# Design review: an antibody Fv against a Lactiplantibacillus ASCH domain-containing protein

The starting design is an antibody Fv that sits on a largely helical face of an ASCH domain-containing protein from Lactiplantibacillus, mainly through its heavy chain. All structures and binding effects described here are computed predictions, not laboratory measurements.

Target: MTTMQLIHPQWLLIKSGLKTIEIRLNDAKRQALQVGDIVNFIDLTTGQQLTTQLIDITRFASFESLLSEYTAVQVGSAPGTPVTQMVQEMLTLYSPVQVAQSGVVALQVRPLIGQ

Starting design: VH: EVQLVESGGGLVQPGGSLRLSCAASGFTYDDHSDNWVRQAPGKGLEWVGEIYSKLFIGTTHYAESVKGRFTISRDDSKNSLYLQMNSLKTEDTAVYYCARLSFTIGFLGLSYLPDMPWGQGTTVTVSS VL: DIVMTQTPLSLSVTPGQPASISCKSSQSLLELNGNNALNWVLQKPGQSPQRLIYEATKRSSGVPDRFSGSGSGTDFTLKISRVEAEDVGVYYCMQTKLPHTFGQGTKLEIK

A model of the two together, with the target as the first chain:
Amino acid sequence: MTTMQLIHPQWLLIKSGLKTIEIRLNDAKRQALQVGDIVNFIDLTTGQQLTTQLIDITRFASFESLLSEYTAVQVGSAPGTPVTQMVQEMLTLYSPVQVAQSGVVALQVRPLIGQ
Amino acid sequence: EVQLVESGGGLVQPGGSLRLSCAASGFTYDDHSDNWVRQAPGKGLEWVGEIYSKLFIGTTHYAESVKGRFTISRDDSKNSLYLQMNSLKTEDTAVYYCARLSFTIGFLGLSYLPDMPWGQGTTVTVSS
Amino acid sequence: DIVMTQTPLSLSVTPGQPASISCKSSQSLLELNGNNALNWVLQKPGQSPQRLIYEATKRSSGVPDRFSGSGSGTDFTLKISRVEAEDVGVYYCMQTKLPHTFGQGTKLEIK
């Protein structure tokens, strides 16, 4: 079981099923993940937990290539948000050096019933 | 342009119940939360609770002072939200407003939009 | 809960002169997107509240540019560059982290 934190709106979007793709740096913690793993998301505002199952893992060299493969809604943005804008948001969180060193990962998650 | 109109206020005894309504008119595609805010006579504004639009599965949040006694719900077919108030106390006496916070969703949080409509308010008096 | 503290609680201003209202939060309101979760709300006598400023610095629709907001983190200021008679009312800061909370209000009067 792996625990990850989310800001409240992103946590709600996964809970609703509209957001299915969580994006992270492909660091050591994410490299250890396997399909089928239980991922527990903690809401940074409320402290509530959301238990999900990892359905798929796809690795990319860049945020540009990752964000071109999914809809804005799947990744937790408003419908029609341009890829360039989403890339700029991600580069606020992660430097180009970090991206170059590890790449990025799309984690497809599904909420488990009964949480 | 969204317009909000509250109704259902009145006089009720302590321990009683009352349901307030907020009817929304006008159309928007924006994600939002609808909020109840109250103002006791001669006092400041106090947030009561919120309900998110159906995109967020209608998630609710409440102020501690009303948790367990008040319930917010929405009926999207009637473009309305409701405040069910149970176990009313004299300190619940106030003008009750509804207000809409509209936003867009991004990876780093919510970005709020320039419009925030408020209703005209409905008065609740809790008195023996 | 995040406590919002306003100063002054009452303000009397000559028309045409500037006014400034301070709001302090017990916790940081800065979000990951660089915006502060801070609104300024005005309630004119006998009226419903209306939002003037959102995200600490942005004017709501229809709000005159003599109103400006500033600050980040825990310290915020609303300024009125030239007070007009229609600006009379009670000004509240409101934070939009959960749960949302208001300051005590600042009553602005014309002298």

Residues are numbered sequentially along each chain. In heavy-chain CDR-H2, Tyr52, Leu55, Phe56, Ile57 and Thr59 cover a patch formed by target Pro9, Leu12, Leu13, Ser16 and Leu18. In CDR-H3, heavy-chain Phe107 nestles among target Leu67, Val75, Gly76, Met86, Glu89 and Met90, while the backbones of heavy-chain Ile105 and Gly106 hydrogen-bond to target Ala78 and Gln10. Light-chain Leu98 rests on target His8 and Thr45.

Each candidate is built from, and compared with, the best design so far, called the parent sequence.

## CDR-H2 and the flanks of the CDR-H3 tip

Heavy-chain F56L ranks higher and becomes the parent sequence. Leucine touches target Pro9, Leu12 and Leu13 as phenylalanine does, so a smaller aliphatic group may simply fit this nonpolar helix surface better. Elsewhere, heavy-chain Phe107 gains a backbone hydrogen bond to target Glu89, and some packing is lost.

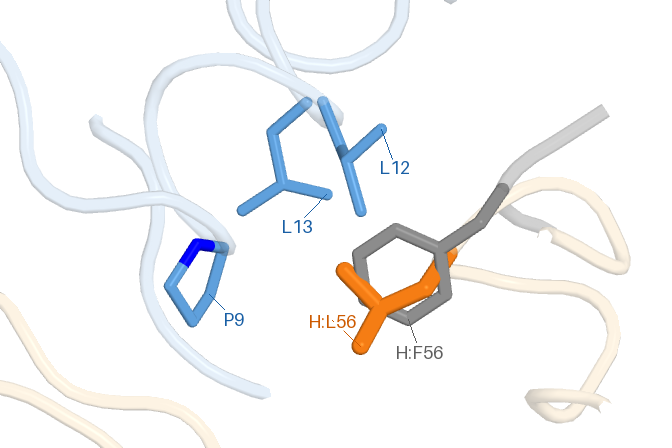
Heavy-chain F56L, with the old side chain in gray, the new one in orange, and target Pro9, Leu12 and Leu13 in blue. These views use one predicted model apiece and draw its polar contacts as dashes; the discussion ignores those that don't recur across predictions.

Heavy-chain Y52F, L55V and G106S are together predicted to be harmless, but bring no gain and are not kept. Val55 still meets target Leu18, and Ser106 retains the backbone hydrogen bond to target Gln10. Phe52 only grazes target Leu12, where tyrosine sits firmly, with no evident net cost.

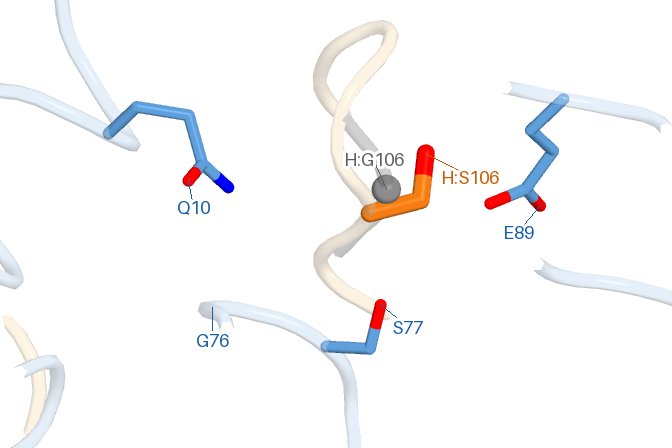
Heavy-chain G106S beside target Gln10, Gly76, Ser77 and Glu89.

The candidate with heavy-chain L55T, G106Y and L108T ranks far lower. Thr55 loosens the contact with target Leu18, and Thr108 keeps target Leu93 but loses Glu89. Tyr106 lies against that glutamate and gives up the backbone bond to target Gln10. A bulky ring may disturb the loop, although this candidate alone cannot separate the edits.

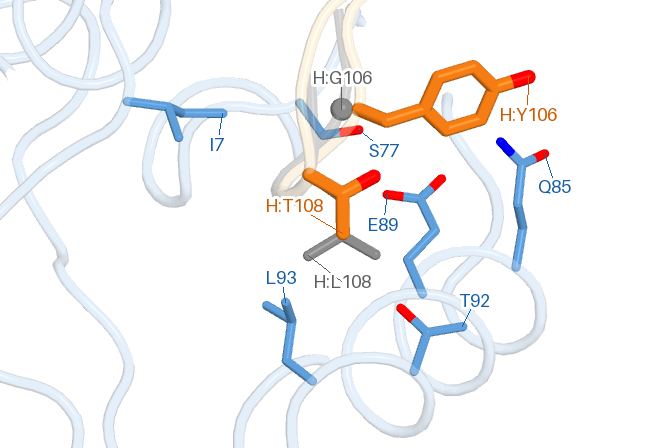
Heavy-chain G106Y and L108T near target Ser77, Gln85, Glu89 and Leu93.

Pairing heavy-chain L56Y with I57L is predicted to impair binding severely. Leu57 preserves isoleucine's contacts with target Lys15 and Ser16, whereas Tyr56 holds target Leu12 and Leu13 but loses Pro9. A large ring with a polar hydroxyl may suit this patch poorly, though either edit could contribute.

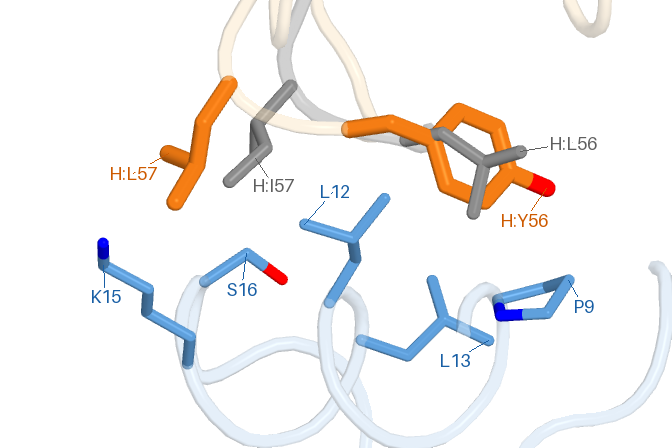
Heavy-chain L56Y and I57L with target Pro9, Leu12, Leu13, Lys15 and Ser16.

Heavy-chain S53D is predicted to be tolerated, and the parent sequence stands. Neither serine nor aspartate makes a lasting contact with the target. Other binder residues lose contacts with target Pro9, Ser16 and Thr45, yet the ranking hardly moves.

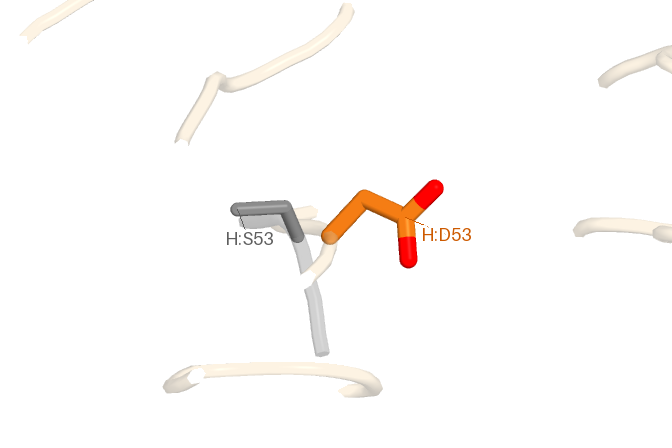
Heavy-chain S53D, with no target residue near enough to be drawn.

Combining heavy-chain D30S, L55T and L108T is expected to help, and all three edits are carried forward. Position 30 stays clear of the target, and Thr55 trades leucine's packing on target Leu18 for glancing contact with Leu13, Ser16 and Leu18. Thr108 keeps leucine's contacts with target Glu89 and Leu93 and adds a hydrogen bond to the glutamate. Its hydroxyl and methyl groups plausibly suit this mixed surface, but its contribution is not isolated. Since L55T and L108T also accompany G106Y above, that tyrosine becomes the likelier cause of the earlier drop.

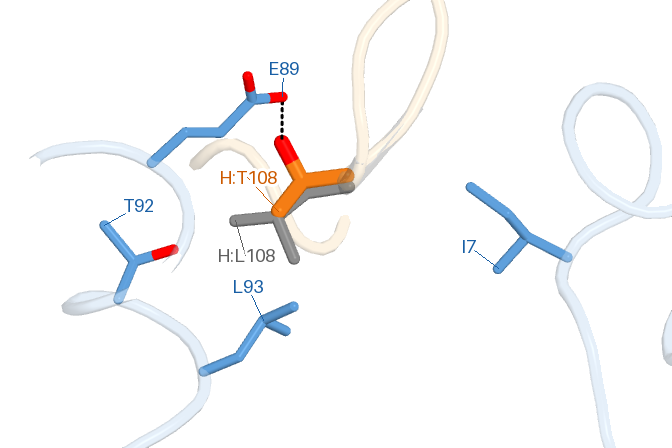
Heavy-chain L108T among target Ile7, Glu89, Thr92 and Leu93.

Heavy-chain Y52W, T55Y and G109S are predicted to be highly damaging as a set. Trp52 adds target Pro9 to tyrosine's contacts with His8 and Leu12. Tyr55 reaches much farther than threonine, meeting target Leu13, Val73, Ala78 and Pro79 and hydrogen-bonding to the Ser77 backbone. Ser109, like glycine, only brushes target Ile7. Meanwhile, heavy-chain Leu56 and Ile57 both lose target Leu12, and Ile57 also loses target Lys15. The larger rings may win their contacts by displacing more useful ones.

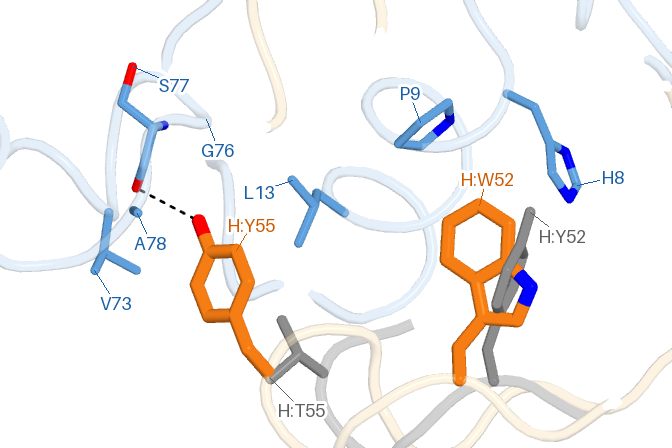
Heavy-chain T55Y and Y52W with target His8, Pro9, Leu13, Val73, Ser77 and Ala78.

## The CDR-H3 pocket and its rim

With heavy-chain S30D and F107L, the candidate ranks higher and becomes the parent sequence. The restored Asp30 has no stable target contact. Leu107 gives up phenylalanine's reach to target Ile23 and Leu67, adds Gly76, and keeps Val75, Ser77, Met86, Glu89 and Met90. Light-chain Leu32 now meets target Leu93, while heavy-chain Thr108 loses its backbone bond to target Glu89. Leucine may settle more easily between the methionines, although the two edits are not tested separately.

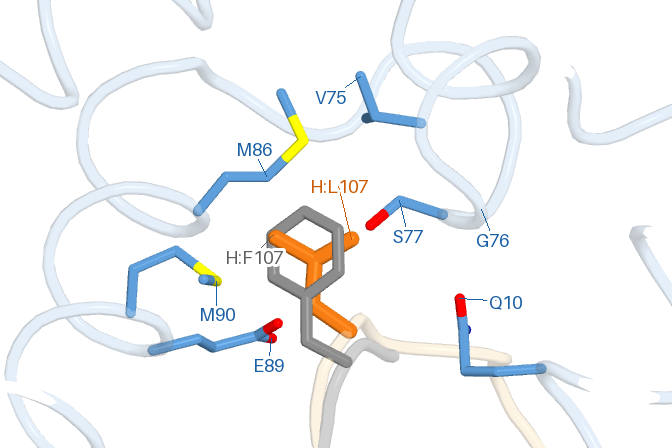
Heavy-chain F107L surrounded by target Val75, Gly76, Ser77, Met86, Glu89 and Met90.

Heavy-chain I57L and T108L with light-chain S60A rank about level with the parent sequence and are not adopted. Leu57 loses target Leu12 but keeps Lys15 and Ser16. Leu108 covers target Glu89 and Leu93 as threonine does, and light-chain position 60 remains off the interface. Leucine thus seems acceptable at both heavy-chain sites, which points toward L56Y as the trouble in the earlier pairing with I57L.

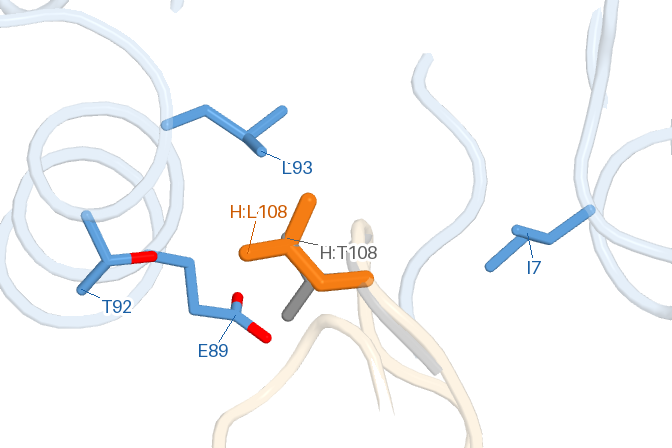
Heavy-chain T108L next to target Ile7, Glu89, Thr92 and Leu93.

Heavy-chain G106K is expected neither to help nor to hurt, and is not kept. Lysine preserves glycine's backbone bond to target Gln10 and lies against target Glu89. There is evidently room for a flexible side chain, but pairing opposite charges brings no predicted gain.

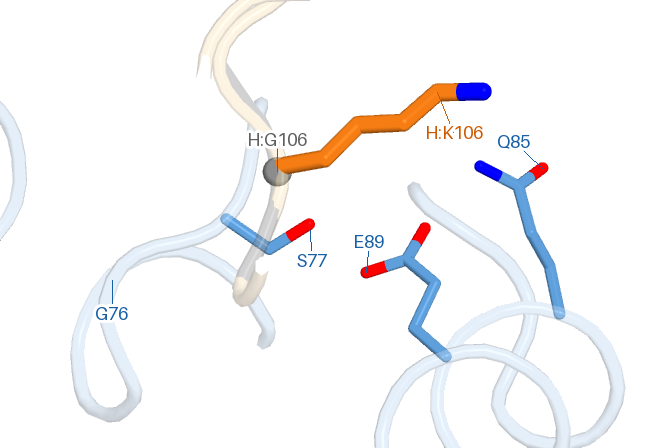
Heavy-chain G106K with target Gly76, Ser77, Gln85 and Glu89.

Heavy-chain L107S together with light-chain L98Y is predicted to be very harmful. In the parent sequence, these leucines respectively occupy the pocket and touch target Thr45. The candidate cannot be placed reliably on the target, so its contacts are unknown. Putting a small polar serine in a largely hydrophobic pocket is a plausible cause, but the tyrosine may also matter.

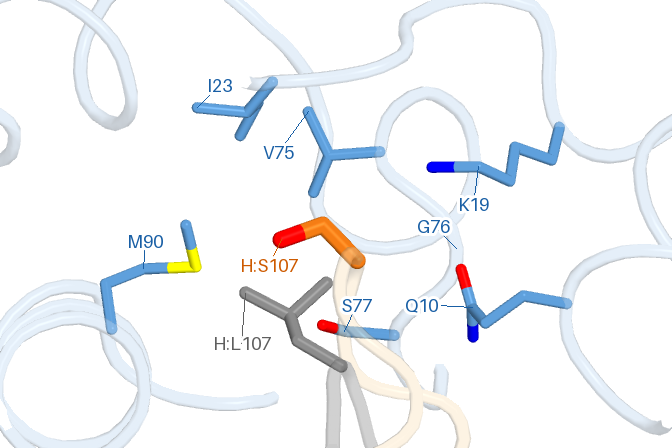
Heavy-chain L107S shown with target Gln10, Ile23, Val75, Gly76, Ser77 and Met90.

On its own, heavy-chain G106D ranks far lower. The backbone bond to target Gln10 survives, but aspartate places a negative charge close to target Glu89. The binder shifts, with heavy-chain Tyr52 losing target His8 and Leu12, and heavy-chain Ile57 also losing Leu12. Since lysine is tolerated here, charge repulsion is a better explanation than size.

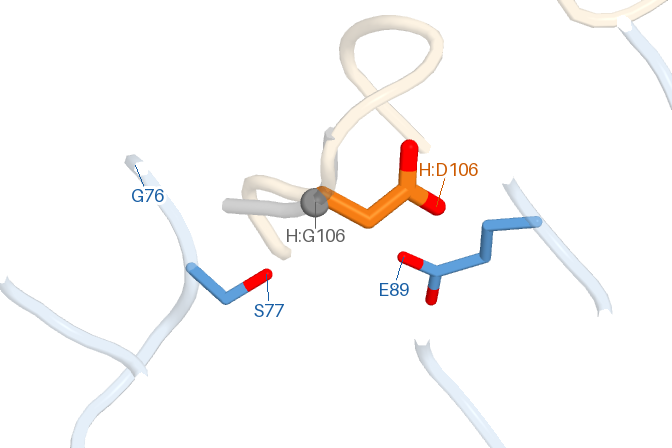
Heavy-chain G106D alongside target Gly76, Ser77 and Glu89.

## Contacts around target His8 and Pro9

Heavy-chain I57L, L107F and L110P are together expected to hurt badly. Leu57 loses target Leu12, and Phe107 stays in the pocket but loses target Gly76 and Ser77. Pro110 gives up leucine's contact with target Pro9, and the backbone bond between heavy-chain Ile105 and target Ala78 disappears. Proline may reshape CDR-H3 by restricting its backbone, though the return to phenylalanine could share the cost.

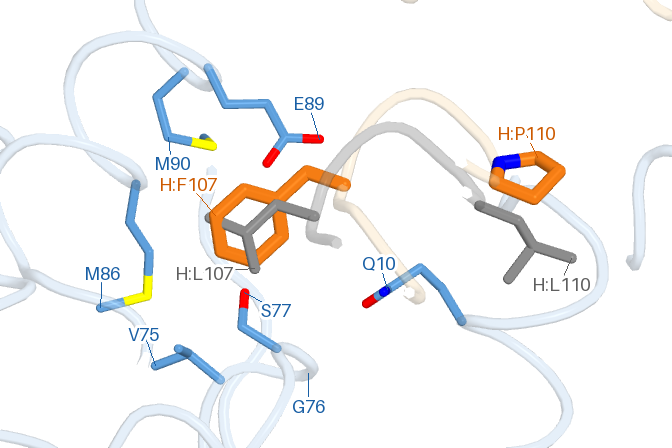
Heavy-chain L107F and L110P with target Gln10, Val75, Met86, Glu89 and Met90.

The candidate carrying heavy-chain Y52R and T55L is predicted to impair binding greatly. Leu55 rests more firmly than threonine on target Leu13 and Leu18. Arg52, however, replaces tyrosine's packing on target His8 and Leu12 with only faint contact at His8 and Pro9. Because earlier parent sequences accommodate Leu55, the charged arginine is the likelier cause.

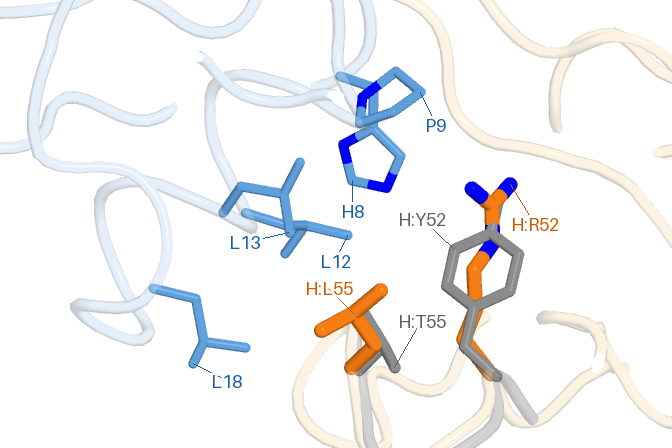
Heavy-chain T55L and Y52R near target His8, Pro9, Leu12, Leu13 and Leu18.

## The whole interface

The best design overall is the candidate produced by heavy-chain S30D and F107L. It differs from the start by heavy-chain L55T, F56L, F107L and L108T, ranks far higher, and has a confidently predicted interface.

Final design: VH: EVQLVESGGGLVQPGGSLRLSCAASGFTYDDHSDNWVRQAPGKGLEWVGEIYSKTLIGTTHYAESVKGRFTISRDDSKNSLYLQMNSLKTEDTAVYYCARLSFTIGLTGLSYLPDMPWGQGTTVTVSS VL: DIVMTQTPLSLSVTPGQPASISCKSSQSLLELNGNNALNWVLQKPGQSPQRLIYEATKRSSGVPDRFSGSGSGTDFTLKISRVEAEDVGVYYCMQTKLPHTFGQGTKLEIK

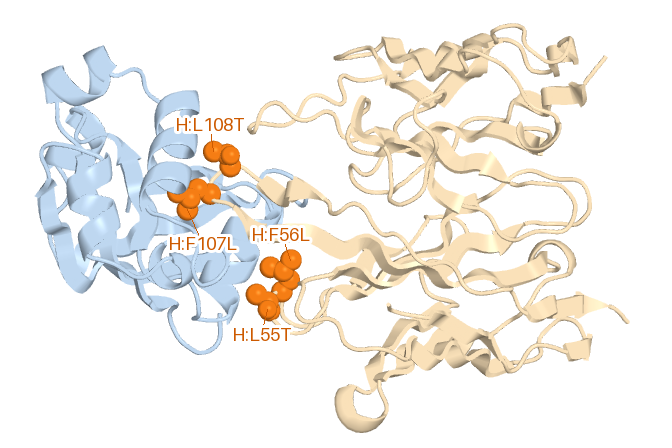
The final complex, with the target in pale blue, the binder in pale orange, and side chains that differ from the start as orange spheres.

The predictions favor a binder that holds two hydrophobic areas at once. On the helix around target Leu12, they favor an aromatic residue such as tyrosine at heavy-chain 52, leucine at 56, and isoleucine or leucine at 57, with a modest side chain at 55. In the pocket lined by target Val75, Met86 and Met90, they favor heavy-chain Leu107. It is supported by backbone hydrogen bonds from heavy-chain Ile105 and Gly106, threonine or leucine at 108, and Leu110 against target Pro9. Light-chain Leu32 and Leu98 add nonpolar contacts at the edges.

The clearest thing to avoid is a negative charge at heavy-chain 106, beside target Glu89. Combined edits also argue, less directly, against tyrosine at heavy-chain 55, 56 or 106, tryptophan or arginine at 52, serine at 107 and proline at 110. The predictions favor keeping both areas well seated over adding contacts with bulkier side chains.